The target is a bacterial addiction module toxin of the RelE/StbE family.

Target sequence: MLKPIHLRLFEKEVVKAKKRGKDIEKLKEVMKLLTLDGPLPPKNRNHKLKGDYVGYWECHIEPDWLLVYKKTETEIIFARTGSHSDLF

Starting nanobody, numbered sequentially along the chain: QVQLVESGGGLVQAGDSLRLSCAASGRISILSAMGWFRQALGKEREFVAVISWDDGTTYYTDSVKGRFTISRDNAKNTVYLQMNSLKPEDTAVYYCARAELGDDVGTIEESEYNYWGQGTQVTVSS

Predicted starting complex, target first:
């Protein structure tokens, strides 16, 4: 089980998502699967990022609700969450 | 660095009440849960109560239901444990703990609590 780290920007973006009416329980469910270091279901479309986010991964909480994270041997770092246009 | 500082422990008689406080050194995320554990002399540490920081959903171990109430003050980053009708078997060191991910608070395992206070002693004499 990985130690979860929440970056400050990620925490602000979670609050923003909640204010926009997003179901934060969906986000928590995916975060739990990632923290247990288990595979994500295909619906989450997990994949590596490139460019400025080399070393990070992206998955989908919903089709246009993304979660950006990075794993080490002992930690999982939750970096960003939000719509594609808000993040990229 | 998250630091948790418990206070409010002491020596009381059976039937008395105590209120424990746990102040966090920084802002507690809405994703987190805050909990109380206790460890009696010669026993393993056991779960007491937990509260979700987002919506205030709570869960209690069976032996304290109806007697203990966990609550939070989001503005002060503080969690409380109101302990009523105390019994000698409630004697323990009480620990505040934070789980970074507080989904489904009734299923959070002790290993998911990443930050711990140093503990405060509660002693209930008969």

All structures and binding outcomes here come from computation rather than measurement.

Problem: What does E100D, in the binder's CDR3, do to predicted affinity?

Solution: It stays about the same. The starting design has no reliable pose, and the shorter Asp100 only grazes the target's Pro4 and His6. The starting design remains the baseline.

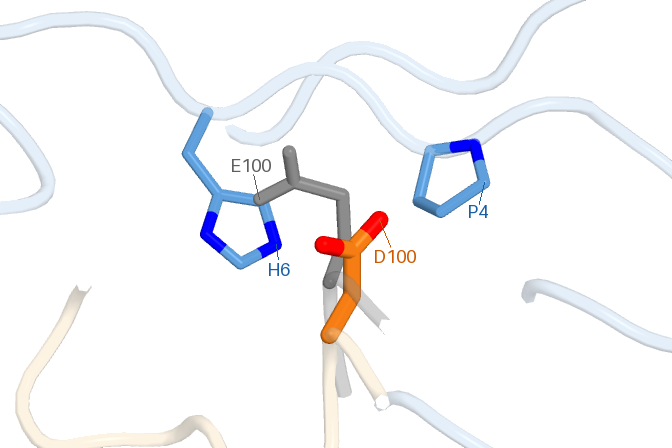
E100D beside target Pro4 and His6, with the old side chain gray, the new one orange and target residues blue. Each close-up shows one of several predicted models, with close polar atoms joined by dashes; a bond that most other predictions lack is treated as absent in the text.

Problem: How does the design respond to Y115G, which removes an aromatic side chain from CDR3?

Solution: Predicted affinity is essentially unchanged. Neither version docks convincingly, so this trial says little about what Tyr115 can offer. The baseline stands.

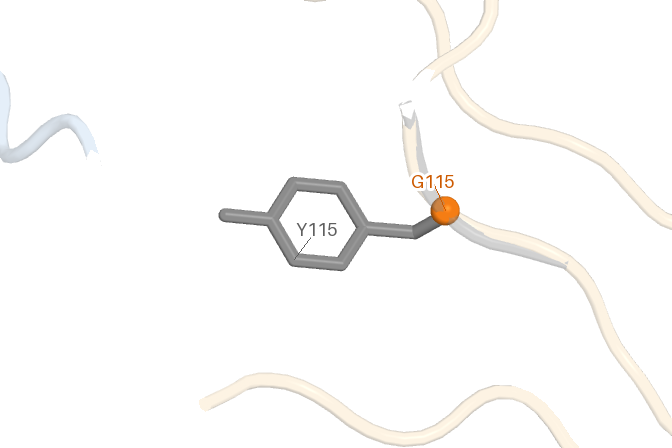
Y115G, with the old binder laid onto the new pose and no target residue near enough to draw.

Problem: What follows from N114F, which replaces a CDR3 amide with a ring?

Solution: Predicted affinity increases greatly. With Asn114 the binder has no settled placement, whereas Phe114 lies against the target's Met1, Lys3 and Pro4. Methionine, proline and the carbon stem of lysine all offer nonpolar surface, which probably anchors the ring. N114F enters the baseline.

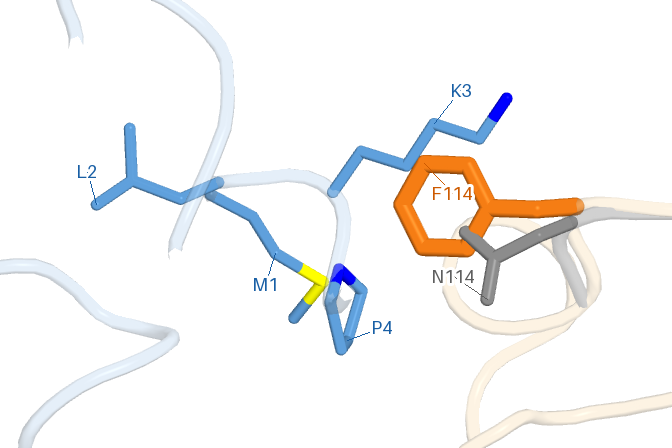
N114F with target Met1, Leu2, Lys3 and Pro4.

Problem: How does L101Q fare in CDR3?

Solution: Predicted affinity is much lower. Leu101 rests on Lys28, Met31 and Lys32 of a target helix, and with glutamine the pose becomes unreliable. A polar amide seems poorly suited to the methionine and lysine stems there. Leucine stays.

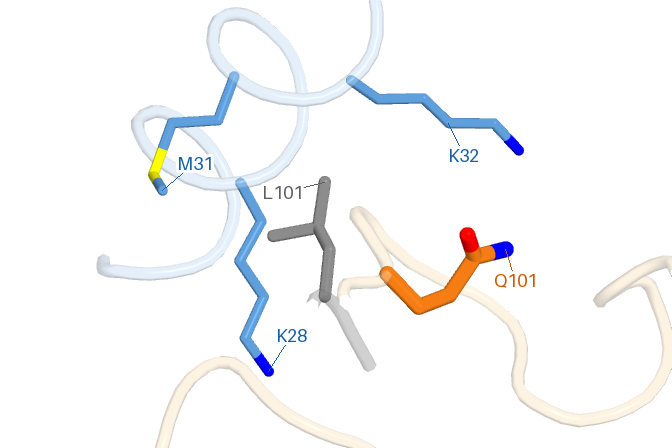
L101Q with target Lys28, Met31 and Lys32.

Problem: What happens with S29N in the binder's CDR1?

Solution: There is a large decrease in predicted affinity. Ser29 only brushes the target's His6 and Glu11, yet asparagine leaves the binder without a dependable pose. Such light contacts do not explain the loss. The baseline keeps serine.

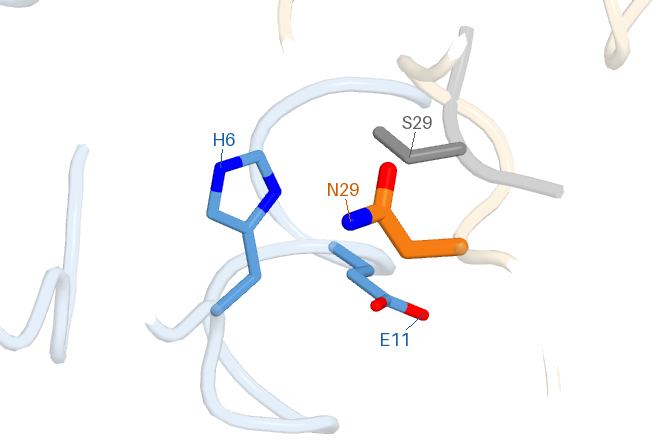
S29N with target His6 and Glu11.

Problem: What does S29Y do at the same position?

Solution: Predicted affinity increases. Where serine hardly reaches, Tyr29 presses against the target's Ile5, His6 and Glu11 and hydrogen-bonds to the His6 backbone. The binder's Arg27 also bonds to that backbone and gains a salt bridge with target Glu11. Tyrosine's combination of packing and hydrogen bonding appears to secure CDR1, and S29Y is carried forward.

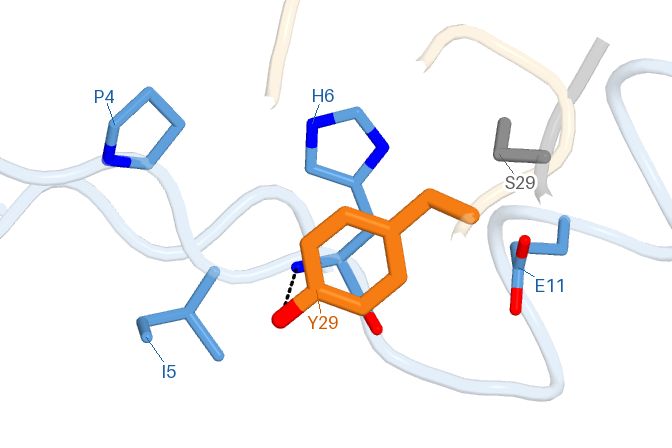
S29Y with target Pro4, Ile5, His6 and Glu11.

Problem: How does L101W, a larger hydrophobic side chain in CDR3, compare with the baseline?

Solution: Predicted affinity decreases sharply. Trp101 keeps leucine's contacts with target Met31 and Lys32 and adds Lys28. However, the binder's Glu100 loses its backbone hydrogen bond to target His6, and its Asp103 loses a salt bridge to Lys32. The bulky ring probably displaces the surrounding loop, and it is not kept.

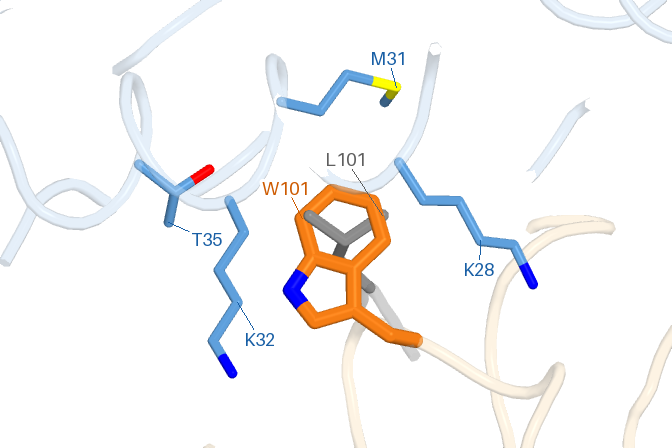
L101W with target Lys28, Met31, Lys32 and Thr35.

Problem: What is the effect of L101I, which swaps leucine for its isomer?

Solution: Predicted affinity is higher. Ile101 retains the target's Met31 and Lys32 and also meets Pro4, Lys28 and Phe78, while the binder's Leu31 gains contact with Lys28. Branching nearer the backbone may fit this nonpolar site more snugly. L101I joins the baseline.

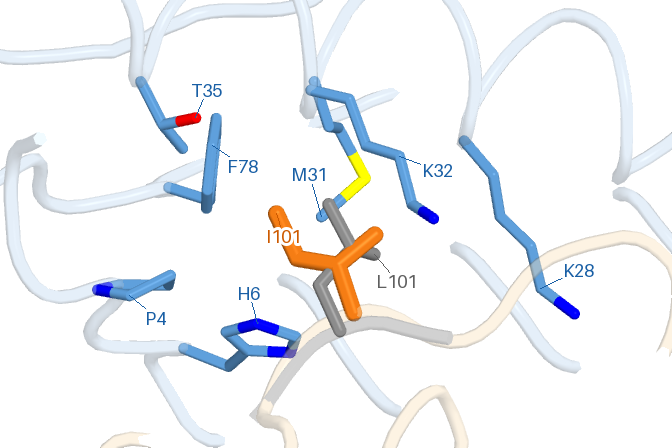
L101I with target Pro4, His6, Lys28, Met31, Lys32, Thr35 and Phe78.

Problem: What does L31S do in the binder's CDR1?

Solution: It decreases predicted affinity substantially. Leu31 sits among the target's Phe10, Val14, Lys28 and Met31. Ser31 hydrogen-bonds to target His6 and touches Glu11 and Val14, but the pose shifts and the binder's Arg27 and Glu100 lose their backbone-mediated bonds with His6. Serine is probably too small and polar to fill leucine's place, so leucine remains.

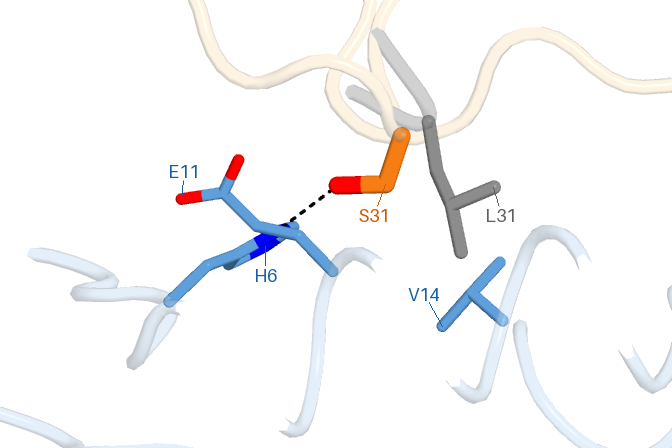
L31S with target His6, Glu11 and Val14, the old binder laid onto the new pose.

Problem: How does F114E, placing an acid in CDR3 near the target's Lys3, turn out?

Solution: Predicted affinity is lower. Phe114 covers the target's first four residues, whereas Glu114 just skims Pro4 and forms no salt bridge with Lys3. The binder's Glu112 also loses contact with target Met1. This stretch seems to favor nonpolar coverage over an opposite charge, and phenylalanine is retained.

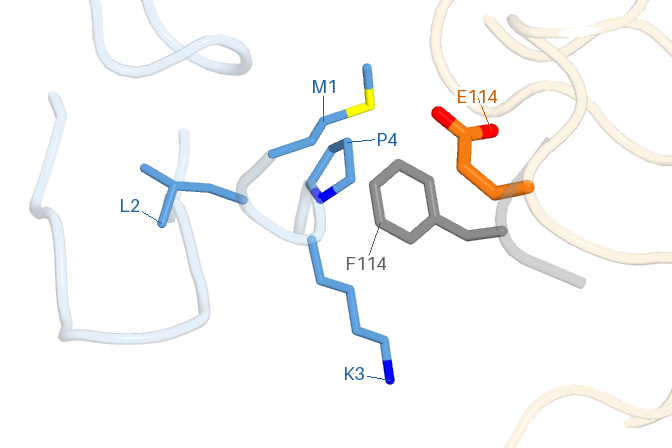
F114E with target Met1, Leu2, Lys3 and Pro4.

Problem: What comes of D103F, which exchanges a CDR3 acid for an aromatic residue?

Solution: Predicted affinity increases. Asp103 forms a salt bridge with the target's Lys32; Phe103 gives that up and lies across Lys28, Glu29 and Lys32. The binder's Ser52 gains a hydrogen bond to Lys28, although its Asp54 and Asp55 now sit near the like-charged target Glu25. Covering the stems of these long side chains apparently outweighs the costs. The baseline takes on D103F.

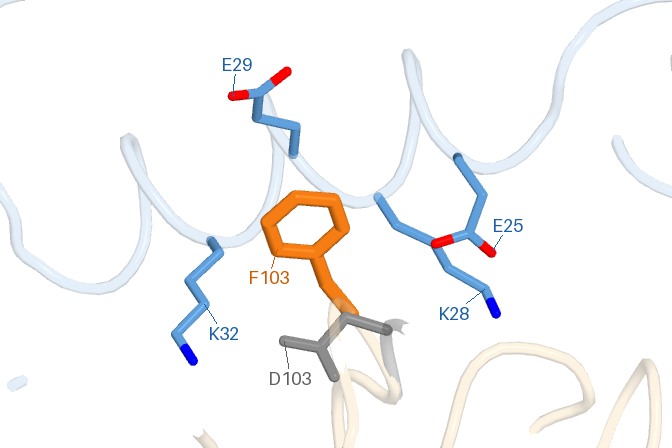
D103F with target Glu25, Lys28, Glu29 and Lys32.

Problem: How does Y115S affect the binder's CDR3?

Solution: Predicted affinity decreases. Tyr115 leans on the target's Lys3 and hydrogen-bonds to it, while Ser115 makes no lasting contact. CDR1 loosens too, with Arg27 losing its bond to the target's His6 backbone. Removing the ring made little difference without a settled pose, so its value probably depends on the binder being docked. Tyrosine stays.

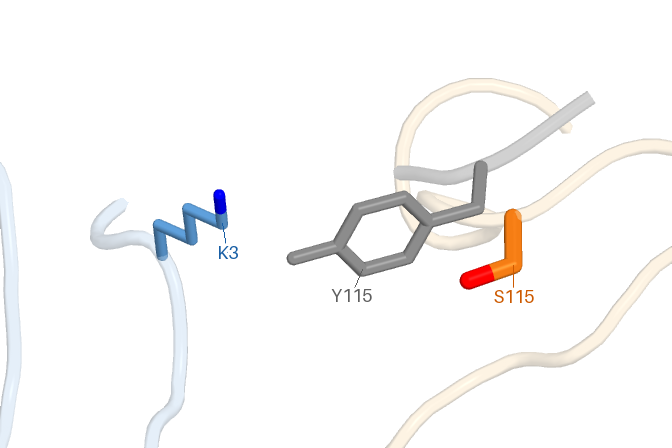
Y115S with target Lys3.

Problem: What happens when L31Y puts a ring at this CDR1 position?

Solution: Predicted affinity is far lower. Tyr31 touches the target's Val14 and Val15 but abandons leucine's contacts with Phe10, Lys28 and Met31. The binder's Ser52 and Asp54 both lose their bonds to Lys28. Together with the serine result, this suggests a site sized for a medium aliphatic side chain. The baseline is unchanged.

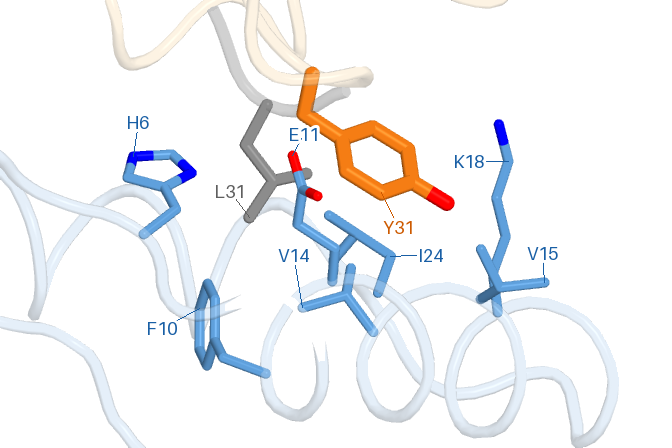
L31Y with target His6, Phe10, Glu11, Val14, Val15, Lys18 and Ile24.

Problem: What does I101V, trimming one carbon from a CDR3 side chain, change?

Solution: Predicted affinity holds roughly level. Val101 keeps the target's Pro4, Met31 and Lys32 and loses only Phe78, so that contact seems dispensable. The branching shared by valine and isoleucine may matter more than reach. Isoleucine remains in the baseline.

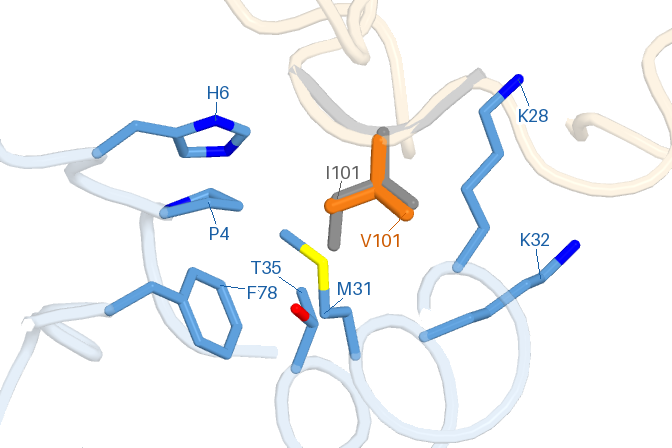
I101V with target Pro4, His6, Lys28, Met31, Lys32, Thr35 and Phe78.

Problem: How does F103P fare in CDR3?

Solution: The substitution lowers predicted affinity. Phe103 spans the target's Lys28, Glu29 and Lys32, but Pro103 makes only glancing contact with the lysines. The binder's Leu31 and Ser52 lose their hold on Lys28 as well. Proline likely offers too little surface and may also constrain the loop, so phenylalanine stays.

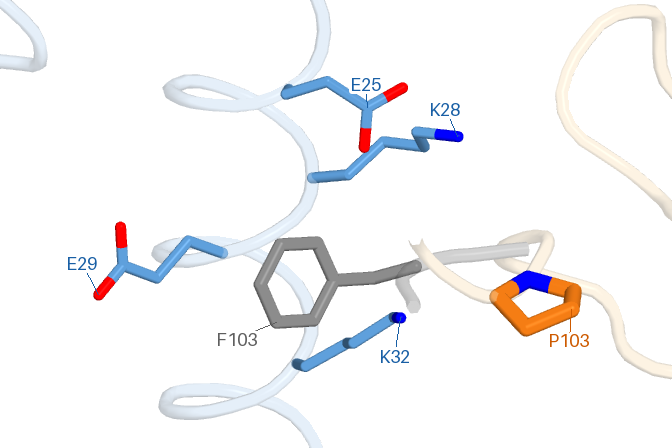
F103P with target Glu25, Lys28, Glu29 and Lys32.

Problem: What is the outcome of Y29W, exchanging one CDR1 aromatic for another?

Solution: Predicted affinity is lower. Trp29 keeps the target's His6 and Glu11 and reaches Phe10 and Met31, but loses Ile5 and tyrosine's hydrogen bond to the His6 backbone. The binder's Arg27 loses its bond there too, and its Ile30 lets go of Glu11. The larger ring seems to disturb this network, and tyrosine is kept.

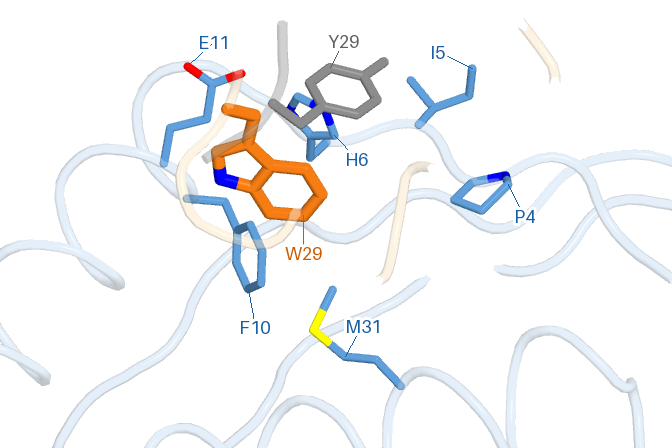
Y29W with target Pro4, Ile5, His6, Phe10, Glu11 and Met31.

The best design overall carries S29Y+L101I+D103F+N114F. Its interface is confidently modelled, and its predicted affinity is far higher than that of the starting nanobody.

Final sequence: QVQLVESGGGLVQAGDSLRLSCAASGRIYILSAMGWFRQALGKEREFVAVISWDDGTTYYTDSVKGRFTISRDNAKNTVYLQMNSLKPEDTAVYYCARAEIGFDVGTIEESEYFYWGQGTQVTVSS

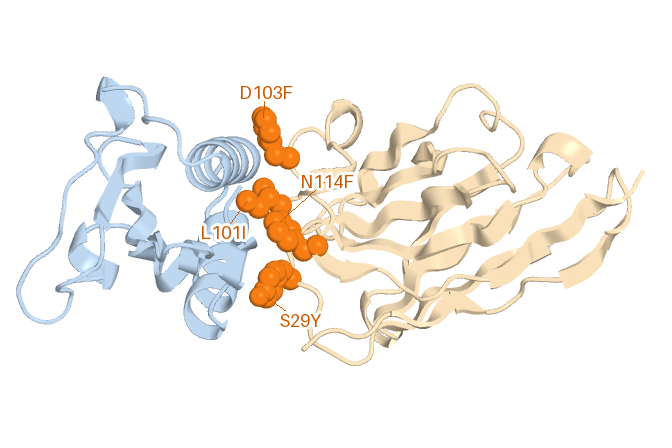
The whole final complex, with the target pale blue, the binder pale orange and side chains that differ from the start as orange spheres.

The predictions favor a binder that covers the target's N-terminal stretch and the nonpolar parts of its helices. In CDR3, they favor phenylalanine at 114 over target Met1, Lys3 and Pro4, with tyrosine at 115 against Lys3. Position 101 suits isoleucine or valine beside target Pro4, Met31 and Lys32, and position 103 suits phenylalanine across Lys28, Glu29 and Lys32. In CDR1, tyrosine at 29 works with Arg27 to hold the target's His6 backbone and Glu11, while leucine at 31 fits among Phe10, Val14, Lys28 and Met31.

The predictions disfavor oversized rings, namely tryptophan at binder positions 29 or 101 and tyrosine at 31. They also disfavor small or polar replacements at these contact sites, and proline at 103. Although the target surface is rich in lysine, acids at 103 and 114 give lower predicted affinity than phenylalanine, which suggests treating those lysines as surfaces to pack against as well as charges to pair with.